The starting design is a helical minibinder of 66 residues, set against the strands and loops of its target, a DUF5655 domain-containing protein. All structures and binding outcomes described here are computed, and none has been measured in an experiment.

Target sequence: MTDSAEASLELIIERIEREYSNFSVSSRWGRRQLMLDRKMFATFSELDMSFKLGEDQLRQAYSIDGAETWNPKGRKNPPRSWVMVPVSQNRHWMPLALEAAEYLSKSGS

Starting binder sequence: MSRRLLRRFLEFMERNSQTLDYREGRRELRRWLRENGPSPEERRAFERMFDESAFGPGALDELEDD

Co-folded model of the target and the binder:
Amino acid sequence: MTDSAEASLELIIERIEREYSNFSVSSRWGRRQLMLDRKMFATFSELDMSFKLGEDQLRQAYSIDGAETWNPKGRKNPPRSWVMVPVSQNRHWMPLALEAAEYLSKSGS
Amino acid sequence: MSRRLLRRFLEFMERNSQTLDYREGRRELRRWLRENGPSPEERRAFERMFDESAFGPGALDELEDD
């Protein structure tokens, strides 16, 4: 449900803003982009969120029903570090967003 | 790259990025490129700029890793 997706995103933004002073959000082409120092760690639409994760968290995320590699351009070999989680599983979005922000913050920021 | 053509491209991006999703934007970009006739180098630059706008900074590095 659209309102449910937006509500989940609002809670995620509020939570990350409190922890990361370098957090920002932009919106274009039907998606919101969640960033630290202008590097994207998650992206949102009314239908799904996608997250960039380290190997262990990525493997765990694929156990979520409906989760799959994020492949917005429809390529044969999309990047493997991004997982898409549909809105029907949005209860998982908050922990995944926190994991993605932490992963980006530790990987050379 | 032509400064006038770049300005027209940026106007296209500003006009459309808040109302179209990626698929719609890609379709309109193809139409815009056809109508404006950029050089091959300019076309590649505009397509790259569009994808960076749509997927965020840095995401292209992974998407190019086929």

The binder rests on two patches. At one, its Met13, Asn16, Ser17, Leu20, Phe50 and Ala54 gather around target Trp29, while its Gln18, Tyr22 and Ser53 supply hydrogen bonds in the same area. At the other, binder Phe55 lies against target Trp70, Pro72 and Lys73, binder Asp51 forms a salt bridge with that lysine, and binder Glu62 and Leu63 meet target Pro79.

This design is the first reference. Each new design is built from the current reference and compared with it.

## Design 1: positions 20 and 62

Here is the prediction for leucine 20 to methionine with glutamate 62 to aspartate: binding is flat. Met20 still leans on target Trp29, though the backbone hydrogen bond to target Gly30 goes. Asp62 stays against target Pro79, and binder Leu63 picks up target Arg75. Both swaps keep the character of the side chain, one hydrophobic and one acidic, which may be why little changes. Neither is carried forward.

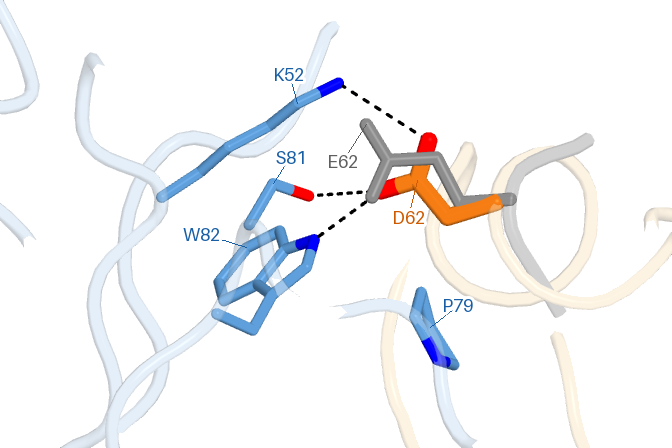
Glutamate 62 to aspartate, with the old side chain in gray, the new one in orange, and target Lys52, Pro79, Ser81 and Trp82 in blue. Throughout, dashed lines are the polar contacts of just the one model drawn; the discussion ignores those that don't recur across predictions.

## Design 2: positions 17 and 21

With serine 17 to alanine and aspartate 21 to asparagine, predicted binding to the target is improved. Ala17 keeps serine's contacts with target Arg28 and Trp29, and position 21 still only grazes the target. Farther off, binder Ala59 gains contact with target Trp70. The local contacts do not explain the gain, though alanine's preference for helices may help. This design becomes the reference.

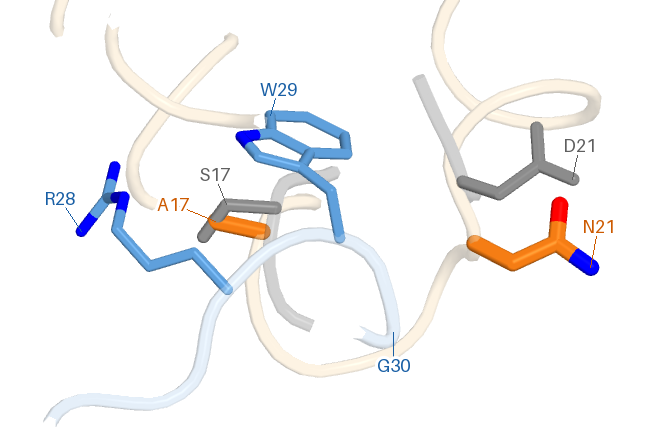
Serine 17 to alanine and aspartate 21 to asparagine, beside target Arg28, Trp29 and Gly30.

## Design 3: positions 18 and 64

Glutamine 18 to leucine with glutamate 64 to threonine is a predicted loss for binding. Gln18 hydrogen-bonds to the backbone of target Ser27, which a leucine side chain cannot do. Thr64 finds a new contact with target Lys73, but binder Ala59 leaves target Trp70. The missing hydrogen bond is a plausible cause, although the swaps are not tested separately. The reference stands.

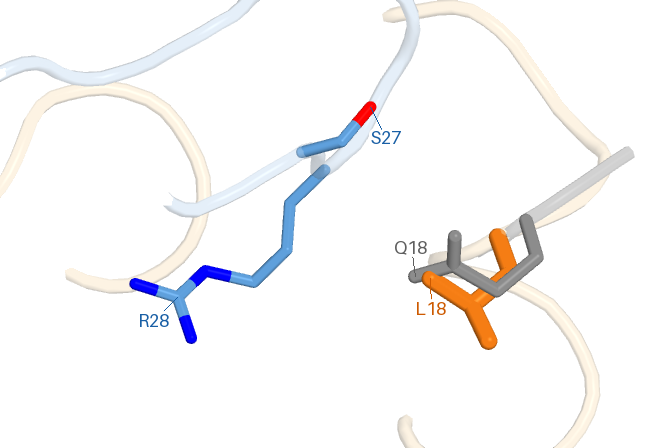
Glutamine 18 to leucine, with target Ser27 and Arg28.

## Design 4: positions 20 and 55

The variant with leucine 20 to aspartate and phenylalanine 55 to leucine shows far poorer predicted binding. It cannot be placed reliably on the target, so there are no new contacts to read. In the reference, Leu20 covers target Trp29, and Phe55 touches target Arg31, Trp70, Pro72 and Lys73. Putting a charge against a tryptophan ring could be costly, because aspartate must shed water to sit there. The pair is dropped.

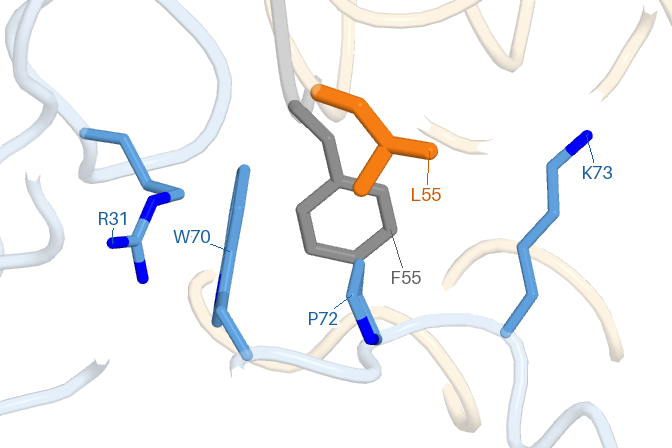
Phenylalanine 55 to leucine, among target Arg31, Trp70, Pro72 and Lys73.

## Design 5: positions 55 and 59

With phenylalanine 55 to leucine and alanine 59 to tyrosine included, the binder is expected to outbind the reference. Leu55 covers less than phenylalanine, keeping target Pro72 and Lys73. Where Ala59 reaches only target Trp70, however, Tyr59 spreads across target Trp70, Pro72, Pro79 and Trp82 and hydrogen-bonds to the Trp70 backbone.

Aromatic rings fit well against tryptophans and prolines, which probably outweighs the contacts that binder Ala17 and Ser53 lose with target Arg28. The result also points to Asp20 as the likelier problem in design 4. Both swaps enter the reference.

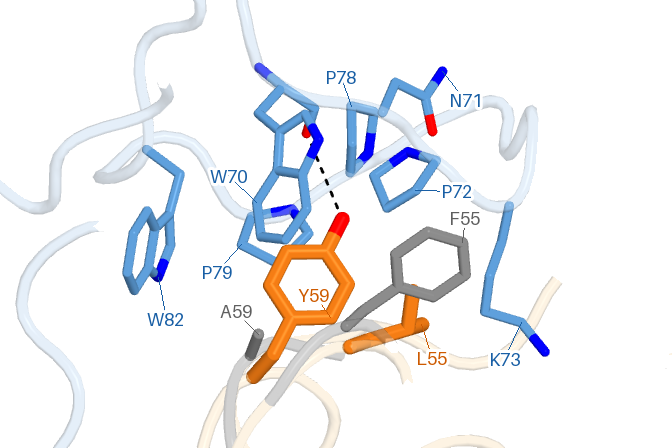
Phenylalanine 55 to leucine and alanine 59 to tyrosine, with target Trp70, Pro72, Lys73, Pro79 and Trp82.

## Design 6: positions 53 and 63

For serine 53 to glycine with leucine 63 to isoleucine, the computed call is that binding is about level. Gly53 keeps the backbone hydrogen bond to target Gln33 but has no hydroxyl to offer target Trp29. Ile63 holds target Pro79 and lets go of Lys73 and Arg75. New links elsewhere may compensate: binder Pro57 makes a backbone hydrogen bond with target Met40, and binder Asp61 pairs with target Lys39. The reference is unchanged.

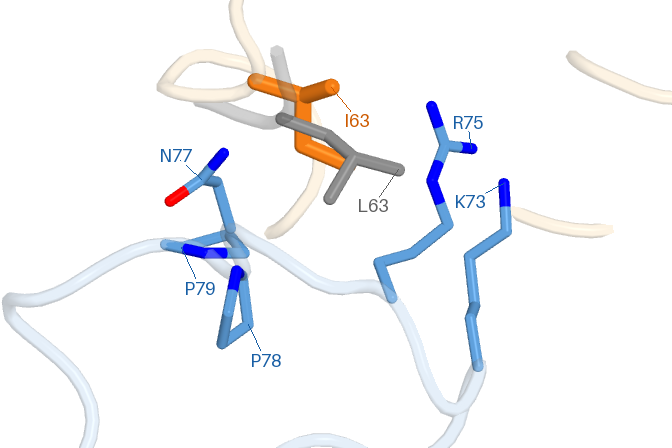
Leucine 63 to isoleucine, near target Lys73, Arg75 and Pro79.

## Design 7: positions 53 and 59

Under serine 53 to tyrosine and tyrosine 59 to leucine, modelled binding is severely impaired. Tyr53 trades the hydrogen bonds to target Trp29 and Gln33 for contacts with target Arg28. Leu59 still meets target Trp70 and Trp82 but loses both prolines and the hydrogen bond. Too much bulk at 53 and too little reach at 59 could each contribute. Neither swap is kept.

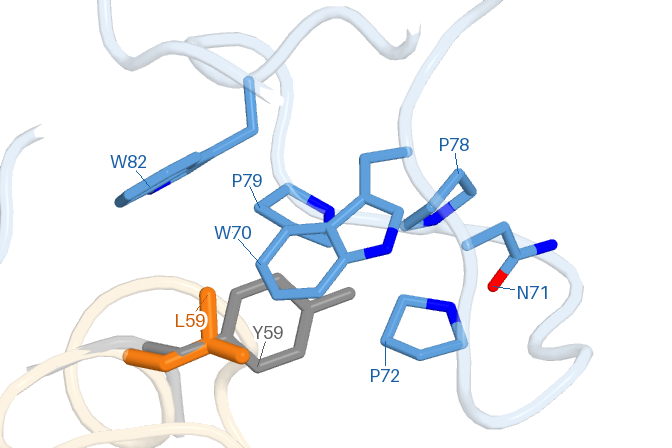
Tyrosine 59 to leucine, with target Trp70, Pro72, Pro79 and Trp82.

## Design 8: positions 20 and 59

Leucine 20 to aspartate with tyrosine 59 to phenylalanine is a large loss for predicted binding. No trustworthy bound arrangement emerges. Phenylalanine retains the ring that Tyr59 lays on the target and lacks only the hydroxyl, whereas aspartate removes a hydrophobic partner of target Trp29. Since design 4 shares both Asp20 and this outcome, the aspartate is the stronger suspect. The reference stays.

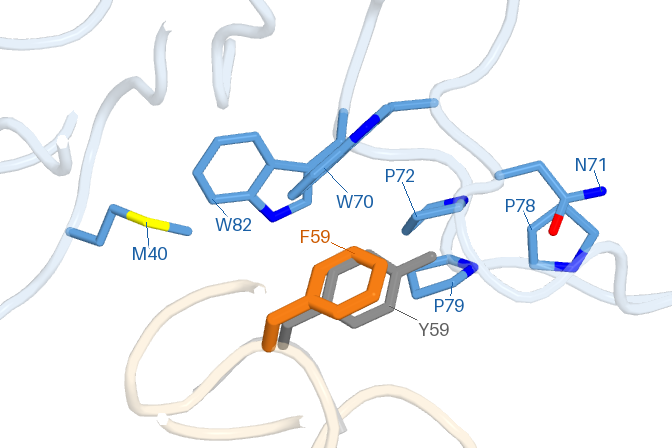
Tyrosine 59 to phenylalanine, with target Met40, Trp70, Pro72, Pro79 and Trp82.

## Design 9: positions 58 and 64

The variant with glycine 58 to aspartate and glutamate 64 to histidine shows better computed binding. Asp58 brushes target Lys39, where glycine has no lasting contact, and His64 skims target Arg75 and Asn77 much as glutamate does. Binder Leu55 gains target Trp70, while binder Tyr59 loses its hydrogen bond there.

These contacts hardly explain the gain. Longer-range electrostatics might, since an acid arrives near a lysine and another leaves the binder's already acidic tail. This design is the new reference.

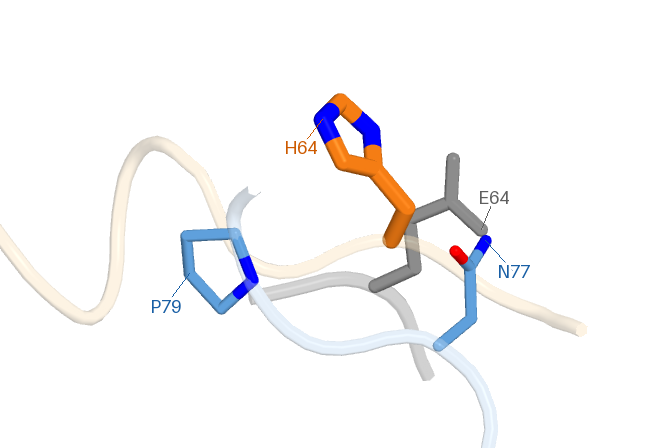
Glutamate 64 to histidine, near target Asn77 and Pro79.

## Design 10: positions 20 and 62

Carrying leucine 20 to methionine and glutamate 62 to glutamine, the binder is predicted to underperform the reference. Met20 preserves leucine's contacts. The reference's Glu62 now forms a salt bridge with target Lys52, and neutral glutamine forfeits it despite keeping target Pro79 and Ser81. Gln62 adds a hydrogen bond to target Trp82, but binder Tyr59 slips off that residue. The lost charge seems the likelier cause, and the pair is set aside.

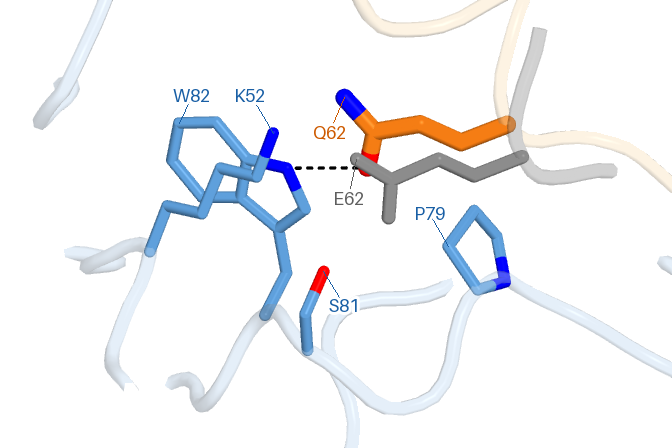
Glutamate 62 to glutamine, with target Lys52, Pro79, Ser81 and Trp82.

## Design 11: positions 55 and 63

Here is the prediction for leucine 55 to valine with leucine 63 to isoleucine: binding is down. The shorter Val55 keeps target Trp70 and Pro72 but no longer reaches Lys73. Ile63 retains leucine's partners, and binder Tyr59 recovers its hydrogen bond to target Trp70. As Ile63 appears tolerated in design 6, the lost reach at 55 probably matters more. The reference holds.

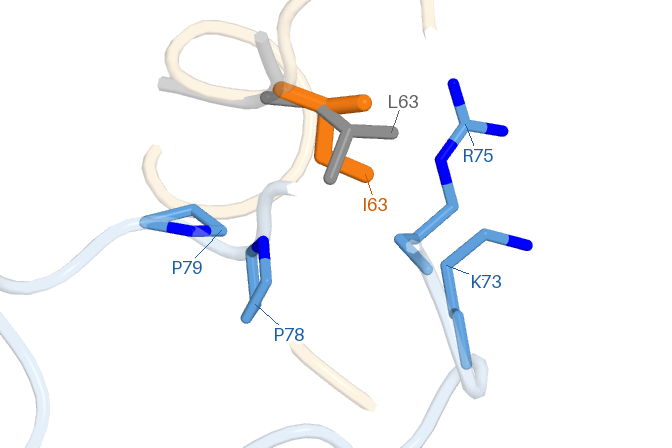
Leucine 63 to isoleucine, beside target Lys73, Arg75, Pro78 and Pro79.

## Design 12: positions 20 and 53

With leucine 20 to isoleucine and serine 53 to valine, predicted binding is greatly impaired. Ile20 stays on target Trp29 but loses the backbone hydrogen bond to target Gly30. Val53 gives up the hydrogen bond to target Trp29 and leans on Arg28, while binder Leu63 leaves target Lys73. Designs 1 and 6 each lose one of those bonds without evident harm, so crowding from side chains that branch next to the backbone may be the better explanation. Both swaps are discarded.

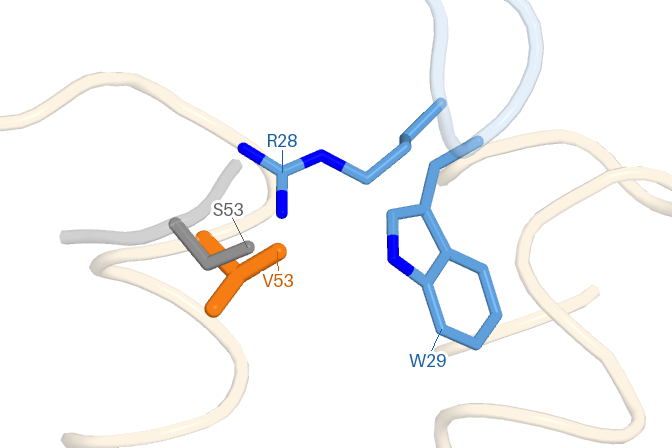
Serine 53 to valine, with target Arg28 and Trp29.

## Design 13: positions 13 and 62

Methionine 13 to leucine with glutamate 62 to proline is a modelled loss for binding. Leu13 still touches target Trp29. Pro62 abandons target Lys52, Pro79 and Ser81, and its neighbour Leu63 comes away from target Lys73, Arg75 and Pro79. Proline has neither a charge nor a backbone amide hydrogen, so it may distort the end of the helix as well as remove the salt bridge. The reference is retained.

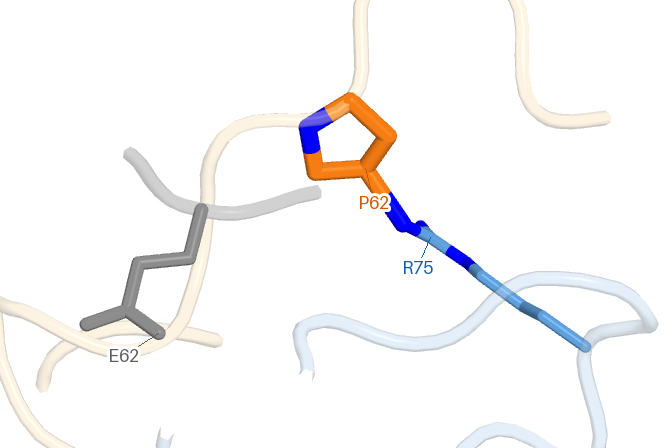
Glutamate 62 to proline near target Arg75, with the old binder laid onto the new pose.

## Design 14: positions 18 and 64

The variant with glutamine 18 to leucine and histidine 64 to asparagine shows poorer predicted binding. Leu18 again lacks the hydrogen bond to the backbone of target Ser27, while position 64 remains at the fringe of the interface. The same decline as in design 3, with a different companion swap, strengthens the case for glutamine at 18. Neither swap goes forward.

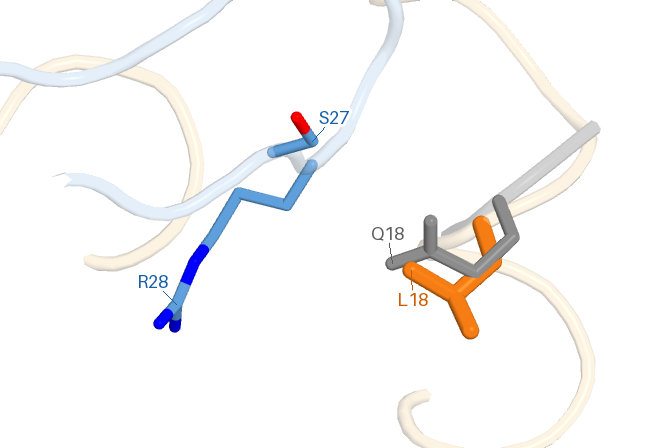
Glutamine 18 to leucine, beside target Ser27 and Arg28.

## Design 15: positions 58 and 66

With aspartate 58 to valine and aspartate 66 to alanine included, the binder is expected to fall far short of the reference. Val58 settles against target Met40, Trp70, Pro79 and Trp82, apparently at its neighbours' expense: binder Tyr59 loses both tryptophans, and binder Leu55 loses target Trp70. Ala66 also gives up aspartate's hold on target Lys76 and Asn77. Either disruption could matter, as could removing two acids near a basic surface. The reference stands.

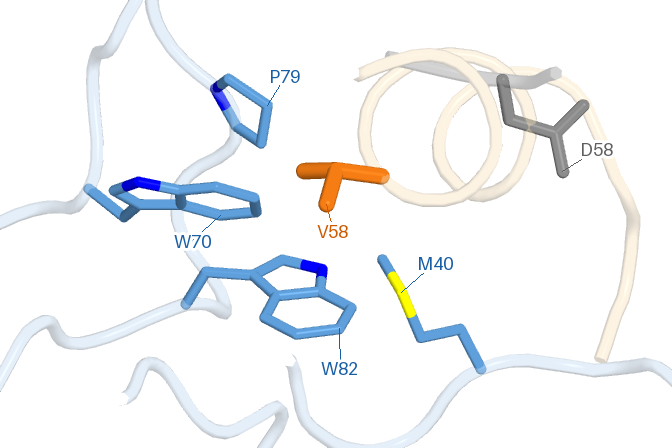
Aspartate 58 to valine among target Met40, Trp70, Pro79 and Trp82, with the old binder overlaid on the new pose.

## Design 16: positions 22 and 63

For tyrosine 22 to leucine with leucine 63 to isoleucine, the computed call is that binding is down. Leu22 keeps the backbone hydrogen bond with target Trp29, Ile63 loses target Lys73, and binder Ser53 gains a hydrogen bond to target Arg28. These small shifts leave the decline largely unexplained, though the tyrosine ring may support the binder's own fold. The pair is not adopted.

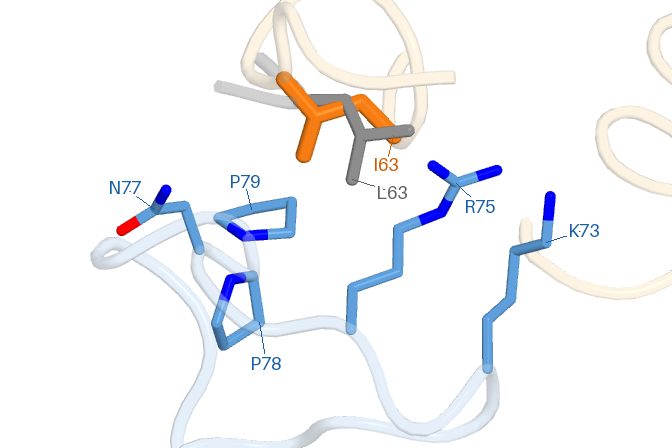
Leucine 63 to isoleucine, with target Lys73, Arg75, Asn77 and Pro79.

## What the target asks of a binder

Design 9 is the best overall, with a confidently modelled interface and far better predicted binding than the start. It carries serine 17 to alanine, aspartate 21 to asparagine, phenylalanine 55 to leucine, glycine 58 to aspartate, alanine 59 to tyrosine and glutamate 64 to histidine.

Final binder sequence: MSRRLLRRFLEFMERNAQTLNYREGRRELRRWLRENGPSPEERRAFERMFDESALGPDYLDELHDD

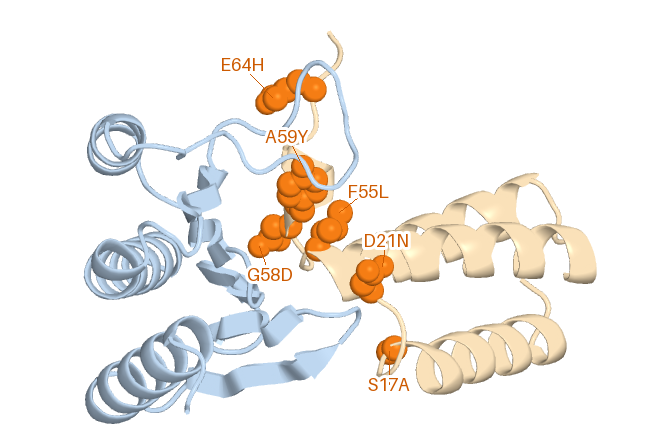
The whole final complex, with the target in pale blue, the binder in pale orange and the side chains that differ from the start as orange spheres.

Because the swaps come in pairs, preferences at single positions are inferences. Around target Trp29, the predictions favor a largely hydrophobic enclosure made from binder Met13, Ala17, Leu20, Phe50 and Ala54. They also favor keeping the binder's Tyr22, a hydrogen-bonding glutamine at 18 and a small residue at 53.

On the target surface formed by Trp70, Pro72, Pro79 and Trp82, they favor an aromatic tyrosine at binder position 59, flanked by leucines at 55 and 63 that reach target Lys73. The basic rim suits acids: binder Asp51, Glu62 and Asp66 meet target Lys73, Lys52 and Lys76 respectively, and binder Asp58 lies near target Lys39.

The predictions argue against giving the binder aspartate at 20, leucine at 18, bulky or branched side chains at 53, valine at 55 or 58, glutamine or proline at 62, or alanine at 66. They favor added packing where it leaves the main anchors in place.